Side-chain recognition in a minibinder against putative thioredoxin-2

The target was putative thioredoxin-2 from Pseudomonadota.

Target sequence: MSSRSAVPPTVPEPDAPTSDNVWVICLCAQWCHQCRDLQPAFSMLRLQQPDVRWVWVDIEDHSEMVEALDIETFPTYMVVADDEVKVLAPGPTNTDVLNHFARMHASSRSGQGLNNPPLWAVFQAIRSWAQGT

Starting binder sequence: PFPFLSARSRRRADREIRRFLRQEGRDGGLEVAERLLELLRRYGLIRTEAEVEAVRRAHERGDAYQYAYRLARRAAAQ

Backbone model:
């Protein structure tokens, strides 16, 4: 078996990822059992796909950020790419399906998304909050 | 729509249902579901036996809290 004593040091990974990639924001509530069941698997997506900003927002804990949104169903997802909110809609609770859902919406062409200044402001608030934590 | 509720009553219903969900909504037991039904009826968000049965079916599917949230939000938005 070869000795490893002469192996050069590995180059350290960068300390911070870029902040302008795709965002997938899950809007959920603690009283929703589908949300509770989803949350551990959603957390694993953050580890598995670090080039996507997977963000979990509890709408009761962060009501001031999302109060302008008229959300009736959970989980609801906001997908942001190319400086545009691509979708705000109920979505899947299976993470393989969720990954497909997110990829499909993130690759939508510009100008087909939600061009809504109040909605963009909500995203900016969520982004600012997520970057400070 | 909720034609028998004033705007003030609709806002109160929304506030009180959401309070209930924050306080009790982690417990999925039948007793909590029956208390939710009673609250929905008290605030006028459900009135008929068909509407009561819809909430009970939602409970059997594990969706009663989300169903109640939807009713409250629709009342507030009316």
């Amino acid at each position: 078996m070869s000795s490893r004593s002469a192996v050069p040091p590995t180059v350290p990974e960068p300390d911070a990822p870029t902040s302008d990639n795709v965002w997938v924001i899950c809007l959920c509530a603690q009283w929703c059992h589908q949300c509770r069941d989803l949350q551990p698997a959603f957390s694993m997506l953050r580890l598995q796909q670090p080039d996507v900003r997977w963000v979990w927002v509890d709408i009761e804990d962060h009501s001031e950020m999302v109060e302008a949104l008229d959300i009736e169903t959970f989980p609801t997802y906001m997908v942001v790419a190319d400086d545009e909110v691509k979708v705000l809609a109920p979505g899947p609770t299976n993470t393989d399906v969720l990954n497909h859902f997110a990829r499909m919406h993130a690759s939508s062409r510009s100008g087909q998304g939600l061009n809504n200044p109040p909605l963009w402001a909500v995203f900016q608030a969520i982004r600012s909050w997520a970057q400070g934590t | 729509p909720f034609p028998f509720l004033s705007a003030r009553s609709r806002r109160r219903a929304d506030r009180e249902i959401r309070r209930f969900l924050r306080q009790e909504g982690r417990d999925g037991g039948l007793e909590v579901a029956e208390r939710l039904l009673e609250l929905l009826r008290r605030y006028g968000l459900i009135r008929t036996e068909a509407e009561v049965e819809a909430v009970r079916r939602a409970h059997e599917r594990g969706d009663a809290y989300q169903y109640a949230y939807r009713l409250a939000r629709r009342a507030a938005a009316q």

All structures and binding effects described here were computed, and experiments might show something different.

Carrying D63S, the modelled complex appeared less stable than that of the starting design, which served as the baseline. Asp63, on the binder's fourth helix, had hydrogen-bonded to target Gln34. Serine made no lasting contact, probably because it was too short to reach.

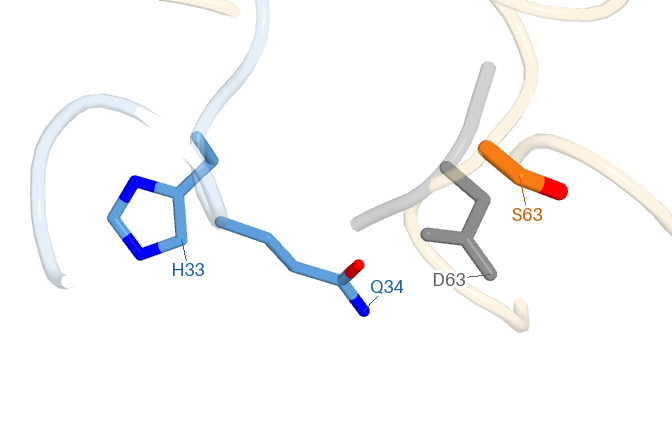
D63S near target His33 and Gln34, with the old side chain gray, the new one orange and target residues blue. These views use one predicted model apiece and draw its polar contacts as dashes; the description keeps to bonds found in a majority of the models.

With R73K, predicted binding held steady, and the baseline was kept. Arg73, on the same helix, had only grazed target Ile71. Lysine lay against target Asp70 and Ile71, and binder Gln66 gained contact with target Trp31, but the extra packing brought no evident benefit.

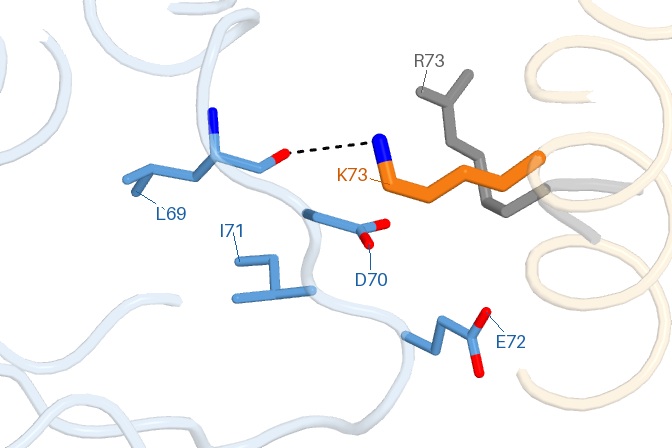
R73K beside target Leu69, Asp70, Ile71 and Glu72.

The L21F+R26L candidate was predicted to be far less able to bind. Leu21, on the binder's first helix, had rested on target Trp31, and loop residue Arg26 on target Gln30. The altered binder could not be placed reliably. A bulky ring at position 21 or lost polarity at 26 might have been responsible.

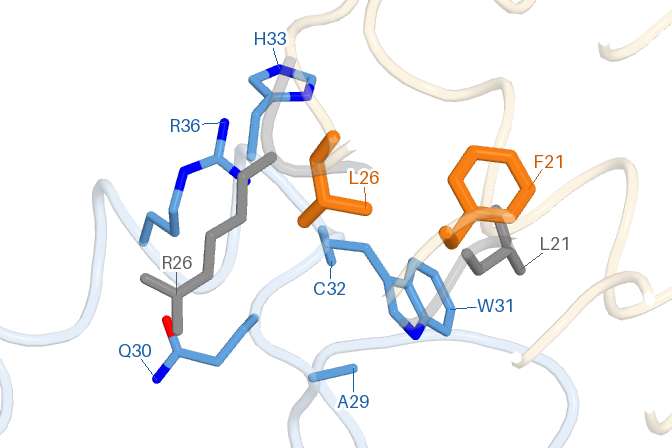
L21F+R26L laid onto the baseline pose, near target Gln30, Trp31 and Arg36.

In the R18W candidate, the computed interaction was greatly weakened. Arg18, on the first helix, had formed a salt bridge with target Glu60. Tryptophan removed the charge and added a large, rigid ring, and either change could explain why no dependable binding arrangement emerged.

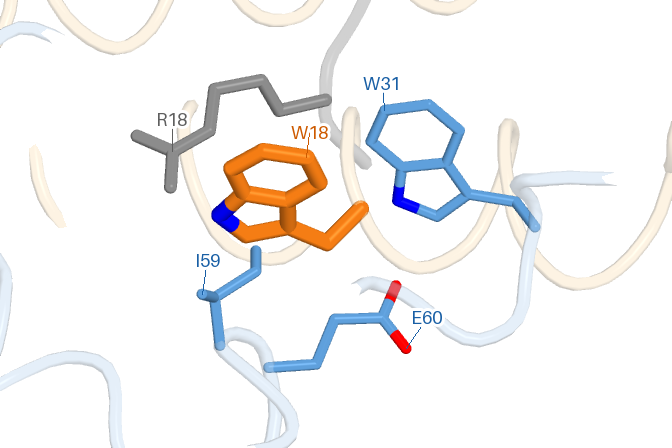
R18W with target Trp31, Ile59 and Glu60.

Grafting R18K+L21D onto the baseline sharply loosened its predicted grip and left its placement uncertain. Lysine preserved the positive charge facing target Glu60, whereas aspartate put a carboxylate where leucine had covered target Trp31. The latter seemed the likelier cause, although neither substitution was tested alone.

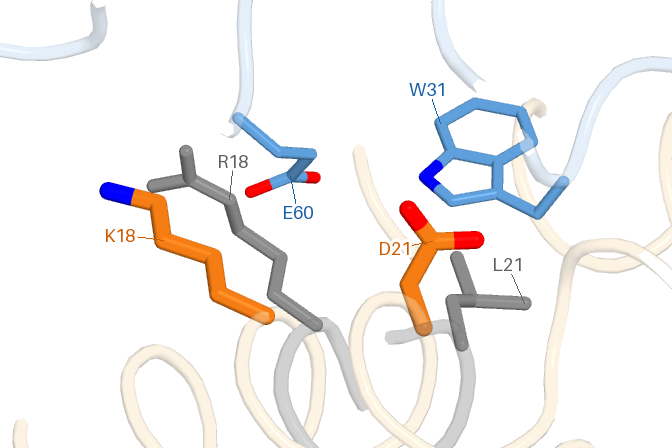
R18K+L21D superimposed on the baseline pose, with target Trp31 and Glu60.

Once R73I was introduced, the design became a much weaker binder in the model, with no well-defined position on the target. The marginal contact between binder Arg73 and target Ile71 did not explain so large a loss.

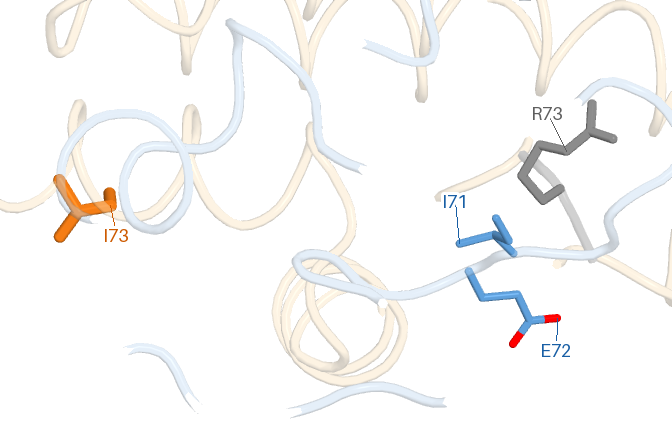
R73I laid onto the baseline pose, beside target Ile71 and Glu72.

Carrying R73M, the computed complex likewise appeared far less stable, and its geometry was unresolved. Flexible methionine thus fared poorly, as branched isoleucine had, while lysine had been tolerated. This suggested that position 73 needed a positive or at least polar side chain, perhaps because target Asp70 and Glu72 lay nearby.

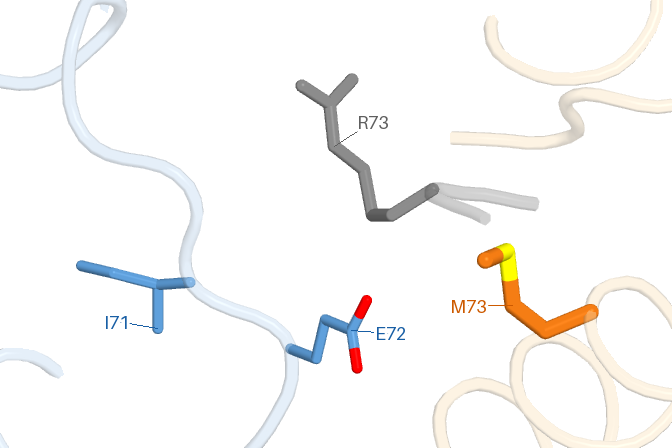
R73M laid onto the baseline pose, beside target Ile71 and Glu72.

When G28E was tried, predicted binding rose. Gly28, in a binder loop, had made no stable contact, but glutamate formed a salt bridge with target Arg36, and binder Gln66 also settled against target Trp31. The new charge pair was the probable source of the gain, and this candidate became the baseline.

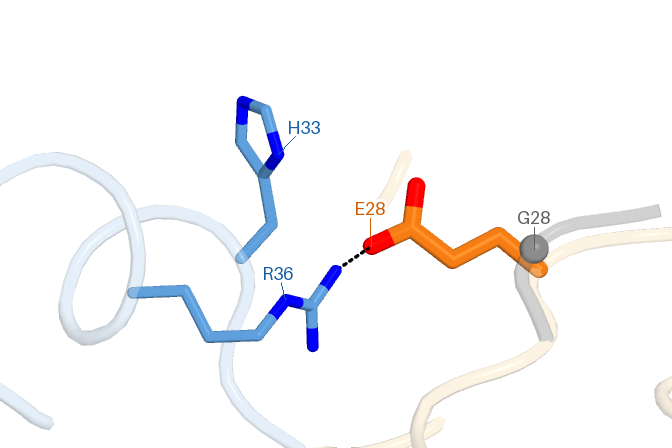
G28E with target His33 and Arg36.

The R26Y substitution was expected to leave the binder less able to bind. Arg26 had both touched and hydrogen-bonded to target Gln30. Tyrosine lay against target Gln30 and Arg36 without that bond, so the added packing apparently failed to repay the lost polar interaction.

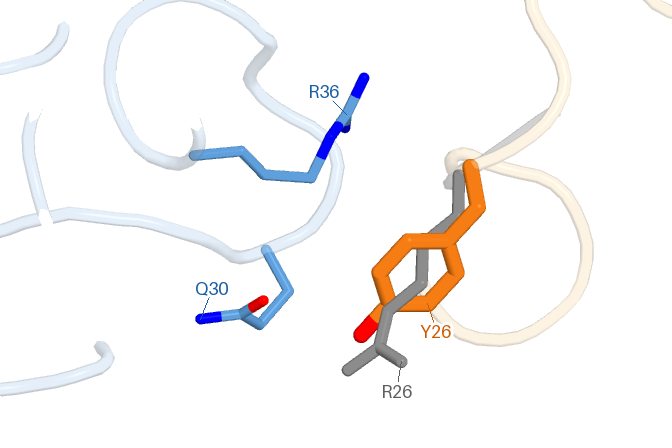
R26Y with target Gln30 and Arg36.

In the Y69F candidate, the modelled interaction was preserved. On the fourth helix, both side chains nestled against target Trp31, Ile59 and Phe74, implying that this hydrophobic patch recognized the ring and had little need of the hydroxyl. The baseline retained tyrosine.

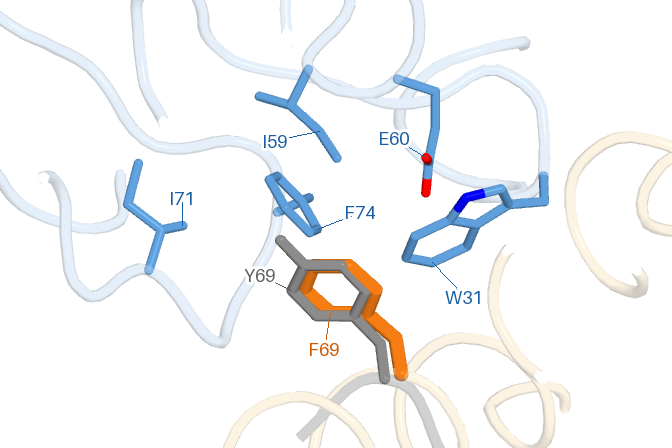
Y69F among target Trp31, Ile59, Glu60, Ile71 and Phe74.

Adding G62K to the baseline greatly improved its predicted grip. The loop glycine had offered no steady contact, whereas lysine lay against target His33, and binder Gln66 gained contact with target Thr73. Lysine's long hydrocarbon stem plausibly gave the histidine ring a surface to rest on, as no new salt bridge appeared. G62K joined G28E in the baseline.

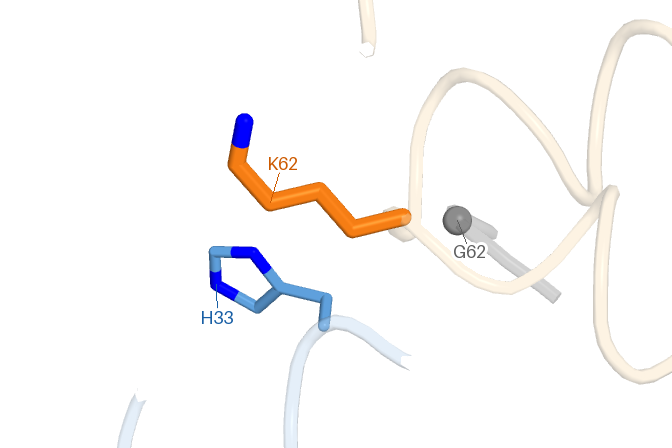
G62K beside target His33.

Once E28L was introduced, the design became a weaker binder by prediction. Glu28 had packed against target His33 and Arg36, hydrogen-bonding to the first and forming a salt bridge with the second. Leucine kept only the packing on His33, which suggested that the carboxylate mattered.

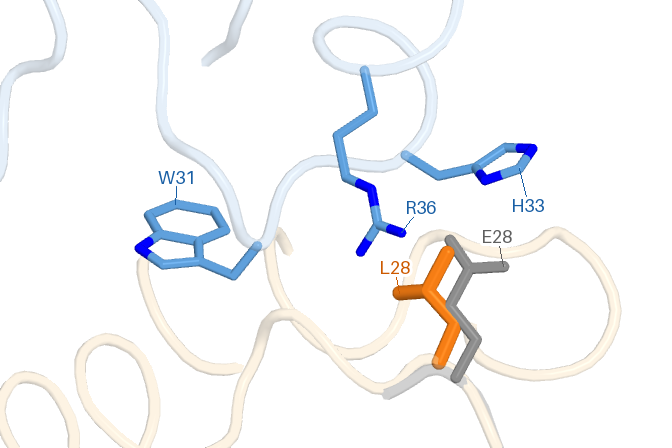
E28L with target Trp31, His33 and Arg36.

Carrying R74K, the modelled complex appeared less stable than the baseline. Arg74, on the fourth helix, had both paired with the charge of target Glu72 and lain against it. Lysine kept the salt bridge but lost the packing, so arginine's broad guanidinium group seemed to contribute more than charge.

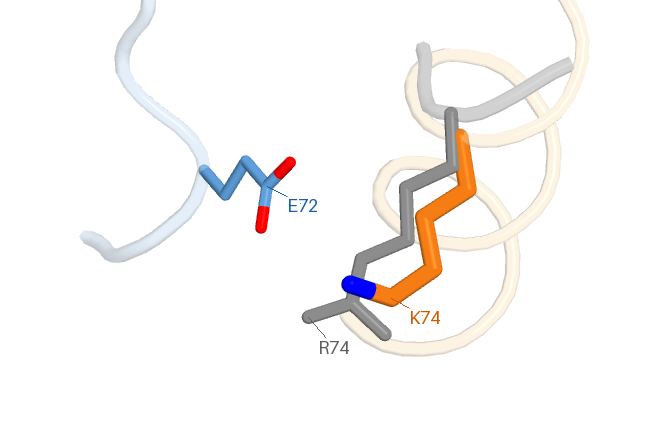
R74K beside target Glu72.

With E28D+R74L, computed binding dropped. The shorter aspartate kept the hydrogen bond to target His33 and the salt bridge to target Arg36, but no longer packed against either. Leucine at position 74 lost hold of target Glu72 altogether. Either loss could have contributed.

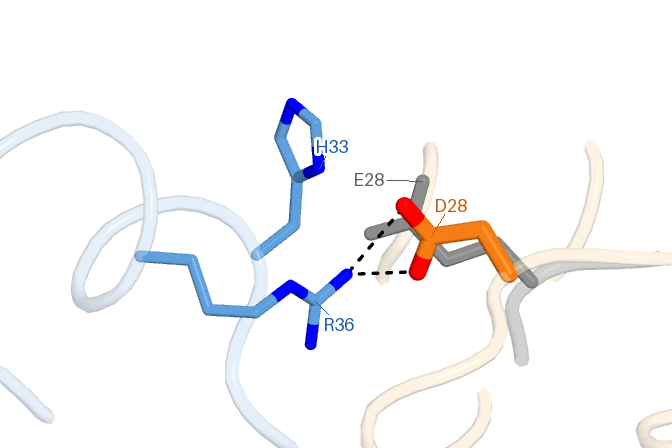
E28D with target His33 and Arg36.

The E28G+Q66L candidate was predicted to be less able to bind. Glycine gave up the contacts with target His33 and Arg36. On the fourth helix, leucine still touched target Trp31 and Phe74, but lacked glutamine's contact with Thr73 and its hydrogen bond to the Phe74 backbone.

Elsewhere, binder Lys62 left target His33, and binder Arg22 switched its salt bridge from target Glu60 to Asp61. Binder Arg18 gained packing on target Glu60, and binder Tyr69 a hydrogen bond to the backbone of target Ile71. These gains evidently did not compensate, and the cost could not be assigned to one substitution.

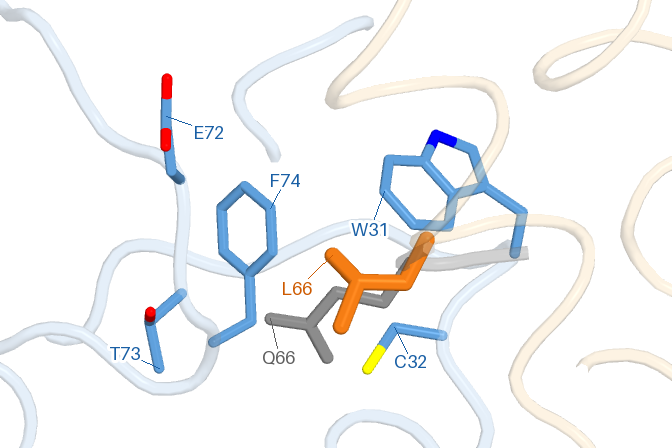
Q66L among target Trp31, Cys32, Glu72, Thr73 and Phe74.

In the L21H candidate, the predicted interaction was severely weakened, and no reliable arrangement was found. A polar ring had replaced the leucine that met target Trp31. Together with the earlier candidates bearing phenylalanine or aspartate here, this pointed to a need for aliphatic shape as well as hydrophobicity, though only histidine was tested alone.

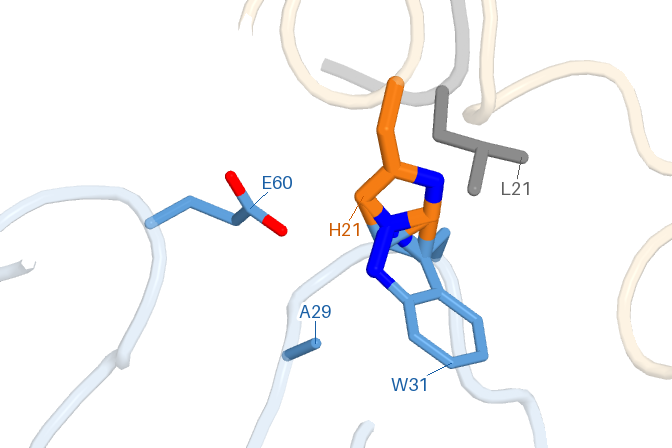
L21H with target Ala29, Trp31 and Glu60.

Grafting Y65L+Y69R onto the baseline greatly loosened its modelled grip, leaving the new contacts undefined. Both binder tyrosines had touched target Trp31, and Tyr69 had also covered target Ile59 and Phe74. Placing a charge in that hydrophobic patch was a plausible cause, but its effect was not separated from that of Y65L.

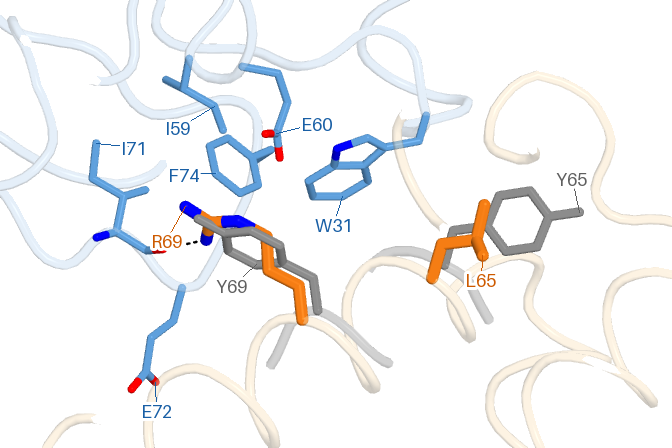
Y65L+Y69R near target Trp31, Ile59, Ile71 and Phe74.

Once S9Q+Y65S was introduced, the design became a tighter binder by prediction, and both substitutions were kept. Position 9, on the first helix, made no persistent target contact before or after. On the fourth helix, Ser65 still touched target Trp31, so that contact did not require a ring. Binder Tyr69 gained packing on target Glu72, while binder Arg26 shifted its packing from target Gln30 to Arg36, bringing like charges close. The smaller residue may have let the interface resettle, but the contacts gave no clear explanation, and neither substitution could be credited alone.

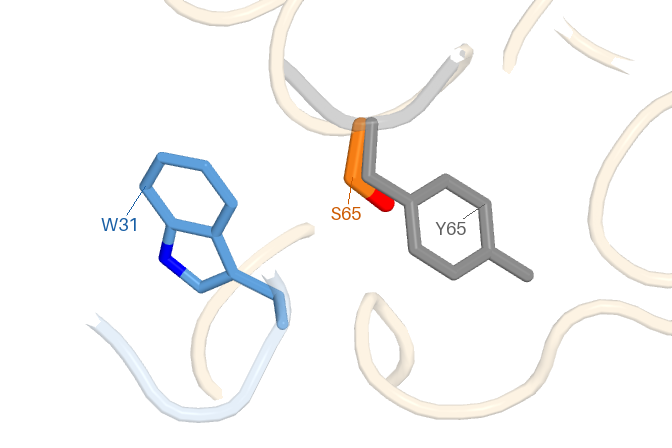
Y65S beside target Trp31.

The best design overall carried S9Q+G28E+G62K+Y65S and was predicted to bind far better than the starting design, with a confidently modelled interface.

Final binder sequence: PFPFLSARQRRRADREIRRFLRQEGRDEGLEVAERLLELLRRYGLIRTEAEVEAVRRAHERKDASQYAYRLARRAAAQ

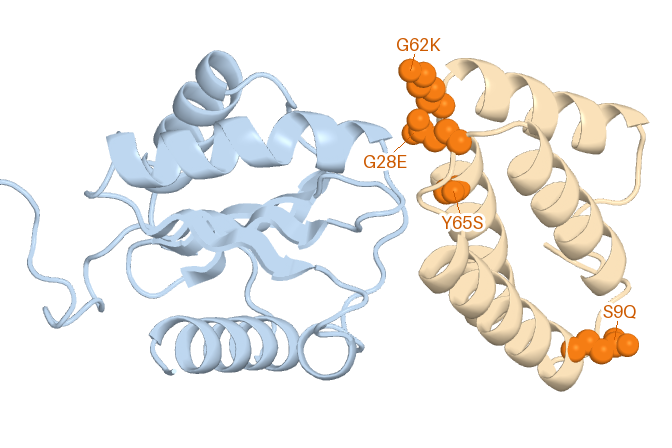
The whole final complex, with the target pale blue, the binder pale orange and side chains that differ from the start as orange spheres.

Taken together, the predictions favored a hydrophobic center with a polar rim. At the center, binder Leu21 met target Trp31, and a tyrosine or phenylalanine at position 69 covered target Trp31, Ile59 and Phe74. A small serine sufficed at position 65, at least alongside Gln9, while binder Gln66 bonded to the backbone of target Phe74. At the rim, the favored residues were glutamate at 28 for target His33 and Arg36, lysine at 62 for target His33, arginine at 26 for target Gln30, and arginine at 74 for target Glu72. Binder Arg22 and Arg70 engaged target Glu60 and Glu72 respectively, but were never varied.

The predictions also favored keeping binder Arg18, Asp63 and a basic residue at 73, although none held a steady contact in the final complex. They argued against polar or bulky replacements for Leu21, hydrophobic replacements at positions 18, 26, 28 and 73, lysine at 74 and, less certainly, a charge at 69.